# Fitting a nanobody to a START-like domain

How can one binder satisfy acidic side chains, aromatic rings and polar backbone at once? Charges and hydrogen-bonding groups need partners when they lose their water, while rings need a close fit. This site on a START-like domain-containing protein from Bacteroidales presents all three.

Target sequence: MNKEKFVAEYELKSVSPALLWPYIGTKNGLADWFADDVQSDGKLFTFYWNKSSQQAHQVAMRTGLYIRFHWLDDEEEKSFFELRITTSELTGYTMLMVTDFAYPDEMDDSRDLWDHQIETLRRKLGV

Starting nanobody (VHH): QVQLVESGGGLVQAGGSLRLSCAASGFTVSSFSMAWFRRAPGKEREFVAAIRRIGGTTYYTDSVKGRFTISRDHAKNTVSLQMNSLRPEDTAVYYCARLRGRSMLPSELFYDYWGQGTRVTVSA

Predicted structure:
């Protein structure tokens, strides 16, 4: 069984792309919502929850637009998660587009877990 | 009905060993990634070790690497934690947990079922 790609999109009212970018593209910003603390050394990111950690490589990035990570402990070499800023054509609001990979039988749980993390981001942004 | 029951805790002197066991019912242990967490008095629950469902790859928090070994037994439907060279700072209630989805192993947010815990006390 192989992981399958999925996309989850989140509308972020009253937040400009410029305000959103530091929260998704920097260690200090990710430490406000994604993990308890984040350290980086070049493209190697270490995400902490309490005193435990998990490492990822930043495998792609365009400042102000998106950042893509691969978890070092993920045996699926092609897997990644990506945080991308877009604009809703319908509302004009800033959108956060999350791309991730999950096994088909874990897909719904994976989406639910992103929903919970993005709710923390919304609280930090005031939206 | 999913249930996890830990056993094997107790009192041990520093440098000693204990083996914790987690009996699972309502699901097959090898069909899920499984983990051990611990909570010391007055502290938040922290990740200790995990074993992934695919490939059986194991992961450990830095403070237990080389001393603790997580394993699973398909025939008994159990997950175990062999704890060697125990230290007073390993004193905690140890919990077995089942991963619910995304593979962010250290975050307890990603685990849907937890055991009641087994107490480990390591005396100086």
């Amino acid at each position: 069984m192989n992981k399958e790609k999925f996309v989850a999109e989140y509308e972020l009212k009253s937040v400009s792309p410029a305000l959103l970018w530091p929260y998704i593209g920097t260690k200090n910003g990710l430490a406000d919502w994604f993990a308890d603390d984040v350290q980086s050394d070049g493209k190697l990111f270490t995400f902490y929850w309490n005193k435990s950690s998990q490492q990822a490589h930043q495998v792609a990035m365009r400042t102000g637009l998106y950042i893509r990570f691969h978890w070092l402990d993920d045996e699926e070499e092609k897997s990644f998660f990506e945080l991308r800023i877009t604009t809703s054509e319908l509302t004009g609001y800033t959108m956060l587009m999350v791309t991730d990979f999950a096994y088909p039988d874990e897909m719904d749980d994976s989406r639910d877990l992103w929903d919970h993390q993005i709710e923390t981001l919304r609280r930090k942004l005031g939206v | 009905q999913v249930q996890l029951v830990e056993s094997g805790g107790g009192l041990v002197q520093a440098g000693g060993s204990l083996r914790l066991s987690c009996a699972a019912s309502g699901f097959t242990v090898s069909s899920f990634s499984m983990a051990w967490f611990r909570r010391a008095p007055g502290k938040e629950r922290e990740f200790v070790a995990a074993i992934r469902r695919i490939g059986g790859t194991t992961y450990y928090t830095d403070s237990v690497k080389g001393r603790f070994t997580i394993s699973r037994d398909h025939a008994k439907n159990t997950v175990s934690l062999q704890m060697n060279s125990l230290r007073p700072e390993d004193t905690a209630v140890y919990y077995c947990a089942r991963l619910r989805g995304r593979s962010m192993l250290p975050s307890e947010l990603f685990y849907d079922y937890w055991g009641q815990g087994t107490r480990v006390t390591v005396s100086a």

Every structure and binding outcome here is a computed prediction, and none comes from an experiment. Numbering runs sequentially along each chain, without an antibody scheme. Residues belong to the binder unless marked as the target's, and each round is compared with the incumbent, the best design so far.

## Round 1

Problem: Does R102->N, in CDR3, damage the interface?

Solution: Yes, predicted binding suffers badly. R102 forms a salt bridge with target D100, hydrogen-bonds to target Q117 and lies against target S110, L113 and W114. The variant cannot be placed reliably, so it is unclear whether losing arginine or introducing asparagine is responsible.

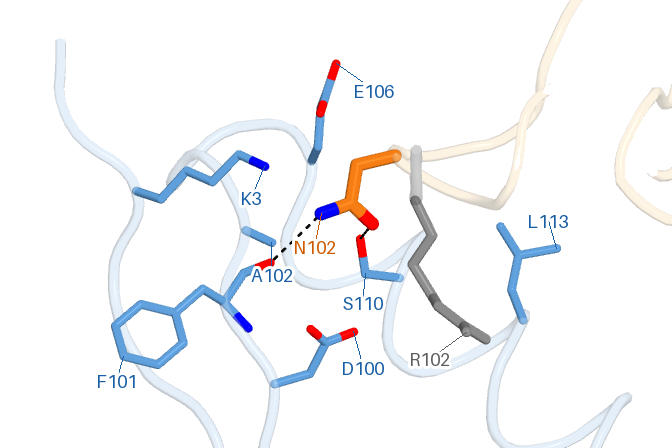
R102->N, with the old side chain gray, the new one orange, and target residues including D100, S110 and L113 blue. Throughout, dashed lines are the polar contacts of just the one model drawn; only those that persist from model to model count as bonds in the text.

## Round 2

Problem: Suppose T57->V goes into CDR2. Is that an upgrade?

Solution: No, it is a large predicted downgrade, with no dependable bound structure. T57 hydrogen-bonds to target E75. Valine is similar in size but lacks the hydroxyl, which suggests that polarity matters here.

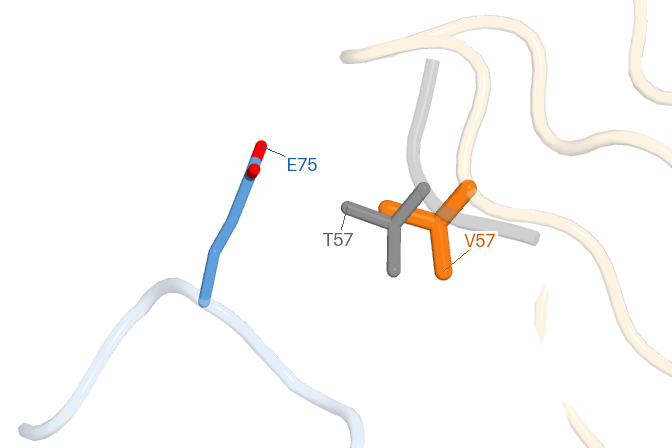
T57->V beside target E75.

## Round 3

Problem: Imagine changing only I54->V, in CDR2. How does affinity compare?

Solution: Predicted affinity is higher, and this becomes the incumbent. Both side chains rest against target Y103. Elsewhere, S103 gains packing with target W71 and a hydrogen bond to target D74, so the smaller valine may let the loops settle differently.

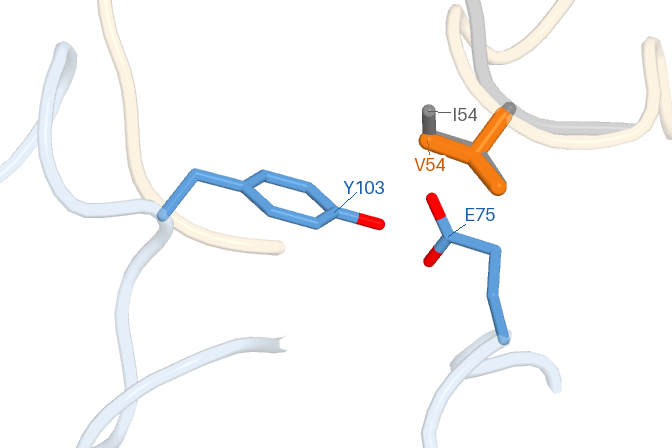
I54->V with target E75 and Y103.

## Round 4

Problem: V54->I + R102->S + M104->Y: good idea or bad?

Solution: Bad; predicted binding drops sharply. I54 still meets target Y103, while S102 trades arginine's contacts for others, including hydrogen bonds to target Y103, E106 and S110. In CDR3, Y104 leaves methionine's aromatic partners, target F34, W49 and W71, for target Q54. Leaving those rings may be costly, but the mutations share the blame.

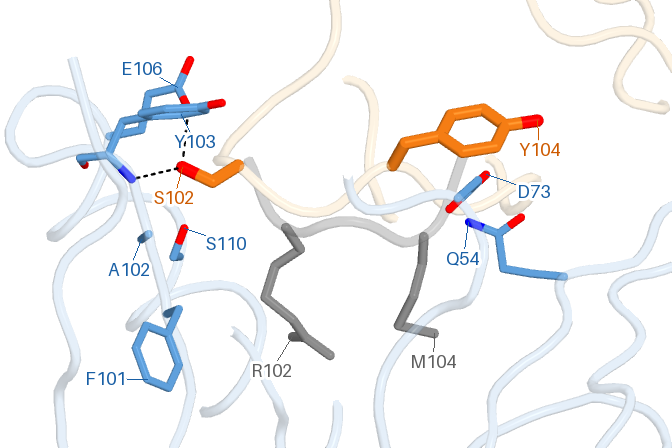
R102->S + M104->Y with target Q54, Y103, E106 and S110.

## Round 5

Problem: Does M104->A disrupt association?

Solution: No, modelled association is about the same, and the incumbent stays. Alanine loses target F34 but still touches target W49 and W71. New contacts, including F110 against target W49, may compensate for the shorter side chain.

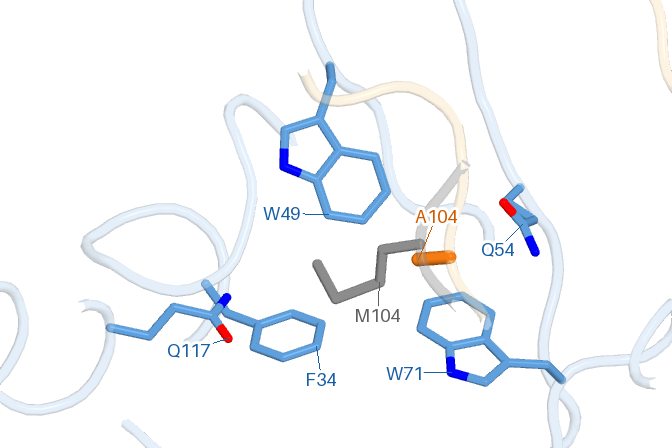
M104->A with target F34, W49 and W71.

## Round 6

Problem: Would R102->H help or hurt?

Solution: It is predicted to hurt greatly. Histidine only grazes target S110 and L113, and neighbouring S103 loses its contacts with target K3 and W71. The salt bridge also goes, though the trouble may be a rigid ring unsettling the loop.

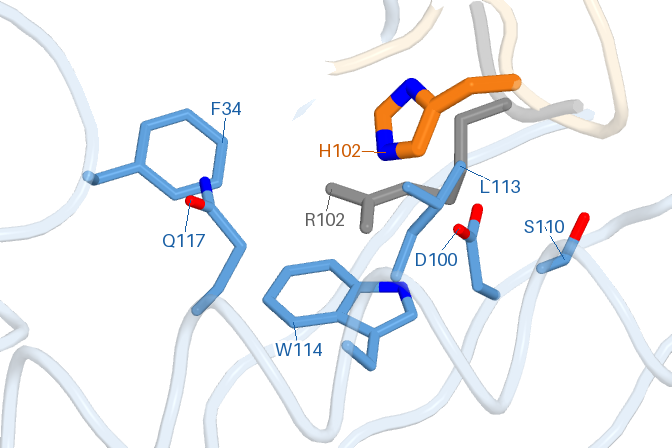
R102->H with target D100, S110 and L113.

## Round 7

Problem: Does L109->G, in CDR3, harm the interface?

Solution: Yes, computed binding suffers heavily, and no convincing complex emerges. L109 leans on H116 in a target helix. Glycine removes that nonpolar surface and may also loosen the loop.

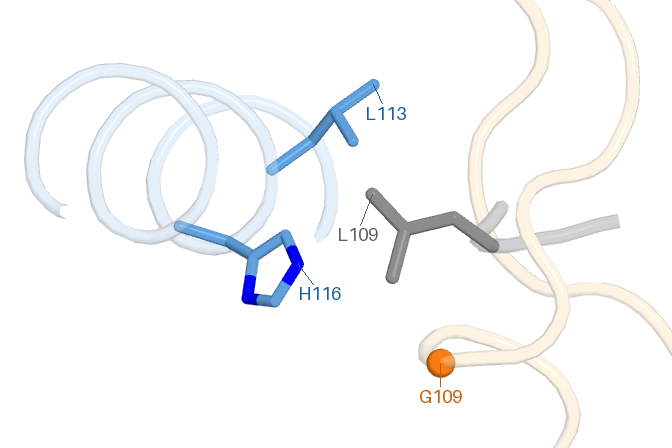
L109->G with target L113 and H116.

## Round 8

Problem: Would swapping in R53->K + V54->L + L109->G be an upgrade?

Solution: No, it is a steep predicted downgrade, and the binder's placement is uncertain. In the incumbent's CDR2, R53 forms salt bridges with target D105 and E106, and V54 touches target Y103. Since L109->G is already damaging alone, this says little about lysine or leucine.

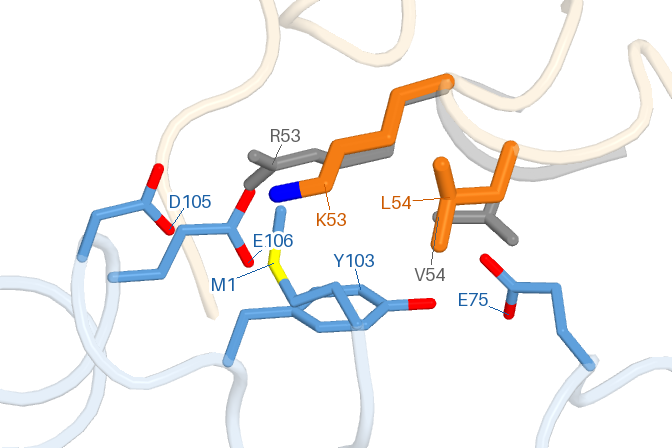
R53->K + V54->L, overlaid on the earlier design's pose, with target Y103, D105 and E106.

## Round 9

Problem: Picture the incumbent with R53->Y + P106->Y + S107->V. How does its affinity compare?

Solution: Predicted affinity is far lower, with no trustworthy geometry. Tyrosine removes R53's charge. In CDR3, P106 fits against target W49 and strand residues S52 to Q54, and S107 also touches target W49. Lost charge or a reshaped loop could each contribute.

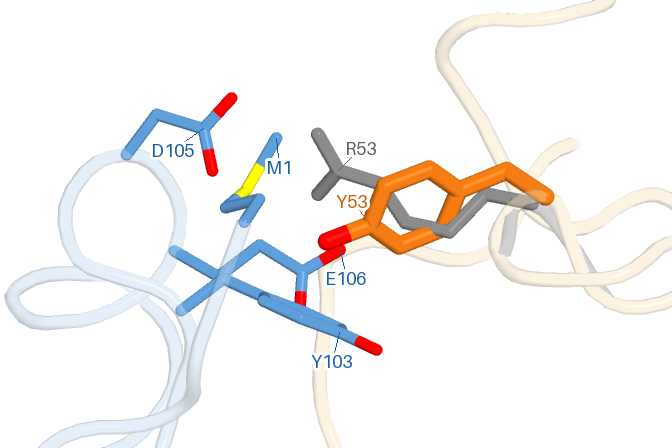
R53->Y, overlaid on the earlier design's pose, with target Y103, D105 and E106.

## Round 10

Problem: Is R53->H a good idea or a bad one?

Solution: A bad one; modelled binding plunges, and the complex is poorly defined. Histidine is shorter and mostly neutral, so it probably cannot replace arginine's salt bridges to target D105 and E106.

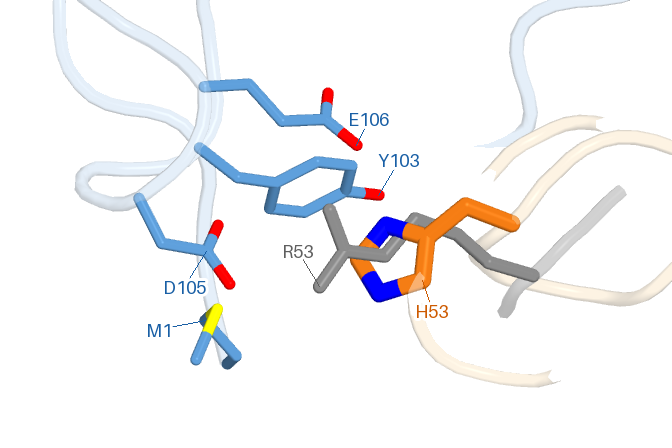
R53->H with target Y103, D105 and E106.

## Round 11

Problem: Does G101->N, in CDR3, disrupt association?

Solution: Yes, predicted association is severely disrupted. G101 only brushes target E106, S110 and L113. A side chain might crowd this helix or strain the loop, but there is no reliable structure to check.

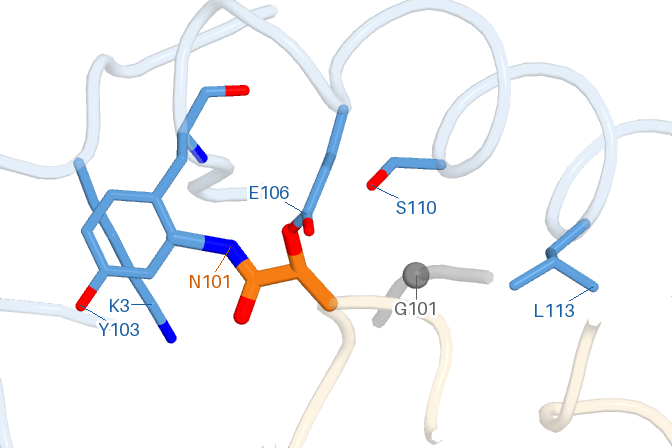
G101->N with target E106, S110 and L113.

## Round 12

Problem: Would F110->Y, in CDR3, help or hurt?

Solution: It hurts predicted binding. F110 contacts target L113 and Q117, whereas tyrosine keeps only the leucine. The added hydroxyl may be hard to accommodate without a hydrogen-bond partner.

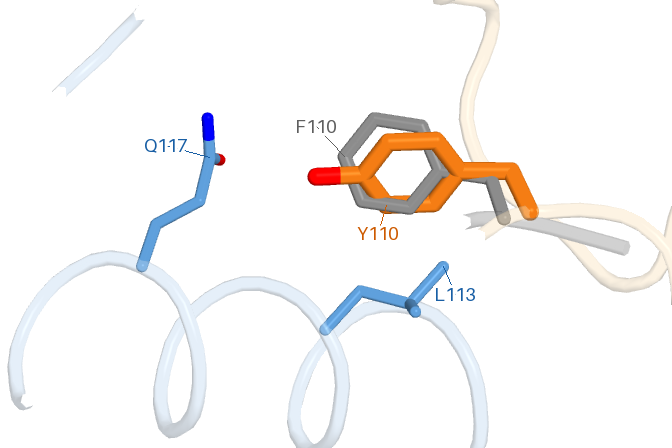
F110->Y with target L113 and Q117.

## Round 13

Problem: Is the interface damaged by V54->Y + S103->I + L109->V?

Solution: Yes, binding is expected to suffer greatly, and no clear arrangement emerges. Isoleucine cannot make S103's side-chain hydrogen bonds to target K3 and D74. The other mutations add bulk beside target Y103 and shorten the reach toward target H116, so no single cause stands out.

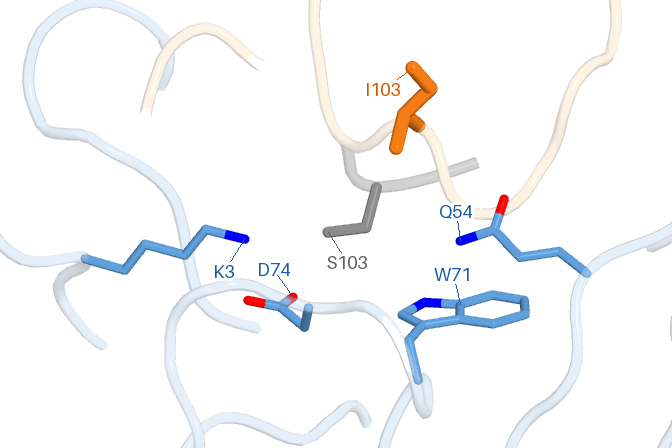
S103->I, overlaid on the earlier design's pose, with target K3, W71 and D74.

## Round 14

Problem: Suppose R102->G is swapped in. Is that an upgrade?

Solution: Yes, a large predicted upgrade, and the new incumbent. Glycine gives up the bonds to target D100 and Q117 and merely skims target E106, S110 and L113. E46 gains contact with target N50, but S103 loses its hydrogen bonds to target K3 and D74. These contacts do not explain the gain. Perhaps glycine permits a backbone shape that arginine, asparagine, histidine and serine disfavor.

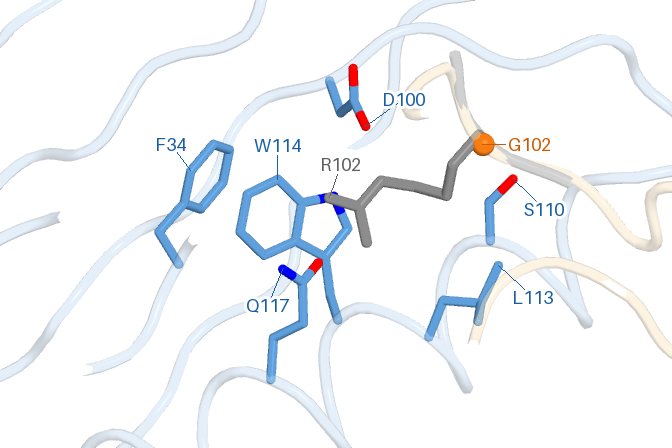
R102->G with target D100, S110, L113 and Q117.

## Round 15

Problem: Imagine the incumbent with just R53->W. Where does affinity stand?

Solution: It is predicted to be far lower. Tryptophan lies against target M1 and Y103 and hydrogen-bonds to target E106, but the salt bridges disappear. Aromatic surface seems a poor substitute for charge here.

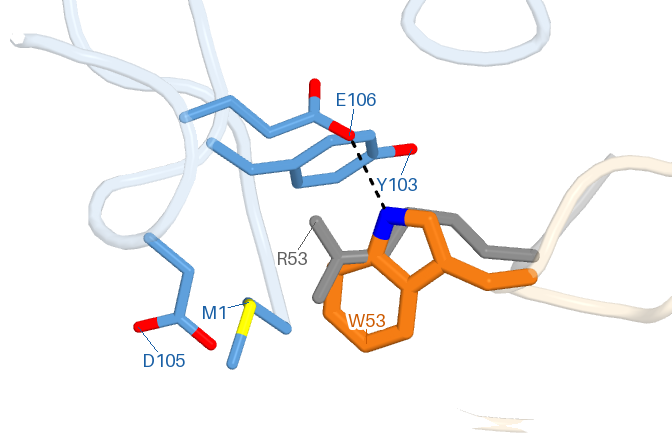
R53->W with target M1, Y103 and E106.

## Round 16

Problem: Y59->Q + M104->A + S107->R: good idea or bad?

Solution: Good; predicted affinity rises, and all three mutations enter the incumbent. In CDR2, Q59 hydrogen-bonds to target Q54, replacing tyrosine's packing against target Q54 and D73 and its bond to the target S53 backbone. A104 keeps target W49 and W71 but releases target F34.

R107 retains serine's contact with target W49 and adds hydrogen bonds to target Q117 and the target F34 backbone, although R52 loses its salt bridge to target D73. Alanine may make room for the long arginine, but no mutation can be credited alone.

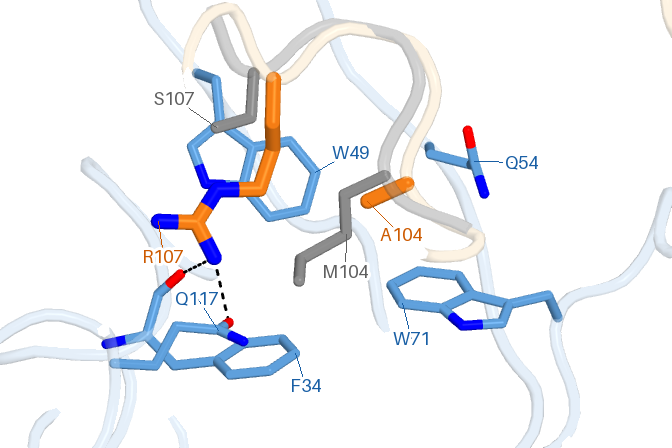
M104->A + S107->R with target F34, W49, W71 and Q117.

## Round 17

Problem: Does R53->M disrupt association?

Solution: Yes, modelled association weakens drastically. Methionine preserves the packing against target Y103 but loses the salt bridges to target D105 and E106, which points to charge as arginine's main contribution.

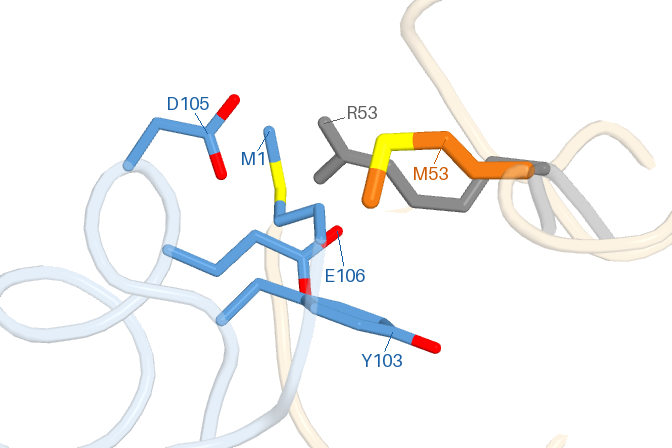
R53->M with target Y103, D105 and E106.

## Round 18

Problem: Would R53->F + G101->P + S103->V help or hurt?

Solution: They hurt predicted binding greatly, leaving no credible complex. Phenylalanine removes the charge facing target D105 and E106, proline restricts the backbone near target S110, and valine lacks the hydroxyl that bonds to target K3. Their effects cannot be separated.

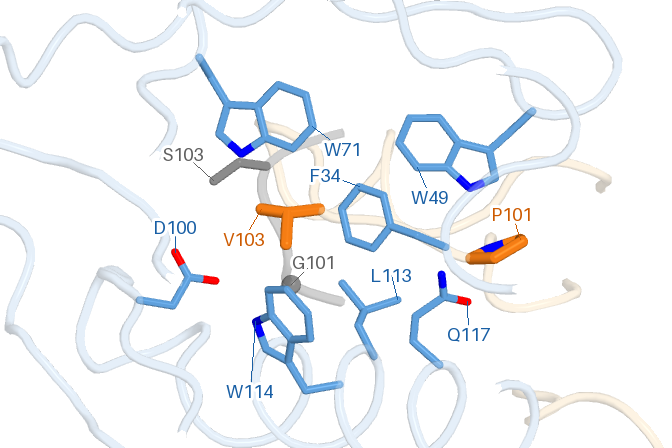
S103->V + G101->P with target W49, W71 and L113.

## What this target wants

The best design comes from round 16 and carries I54->V + Y59->Q + R102->G + M104->A + S107->R. It is predicted to bind far better than the start, with a confidently modelled interface.

Final sequence: QVQLVESGGGLVQAGGSLRLSCAASGFTVSSFSMAWFRRAPGKEREFVAAIRRVGGTTQYTDSVKGRFTISRDHAKNTVSLQMNSLRPEDTAVYYCARLRGGSALPRELFYDYWGQGTRVTVSA

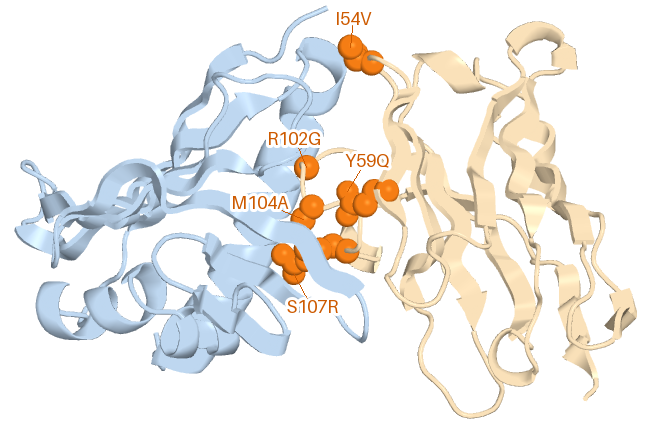
The whole final complex, with the target pale blue, the binder pale orange and side chains that differ from the start as orange spheres.

In CDR2, the predictions favor arginine at 53 facing target D105 and E106, valine over isoleucine at 54 beside target Y103, and threonine over valine at 57. In CDR3, they favor glycine at 101 and 102, and nonpolar L109 and F110 against the helix around target L113. Small A104 against the target's tryptophans, long hydrogen-bonding R107 and polar Q59 are favored as a set.

Other contacts support the modelled interface but are not tested individually. R100 pairs with target D109 and D112, the S103 and L105 backbones bond to target Q54, P106 covers target W49, and framework F47 and T61 hold target S52.

The predictions disfavor removing the charge at 53, placing asparagine at 101 or 102 or histidine at 102, stripping the side chain from 109, and adding a hydroxyl at 110. They also caution against judging a residue by its contacts alone: the salt bridges at 53 appear essential, while position 102 does best with no side chain at all.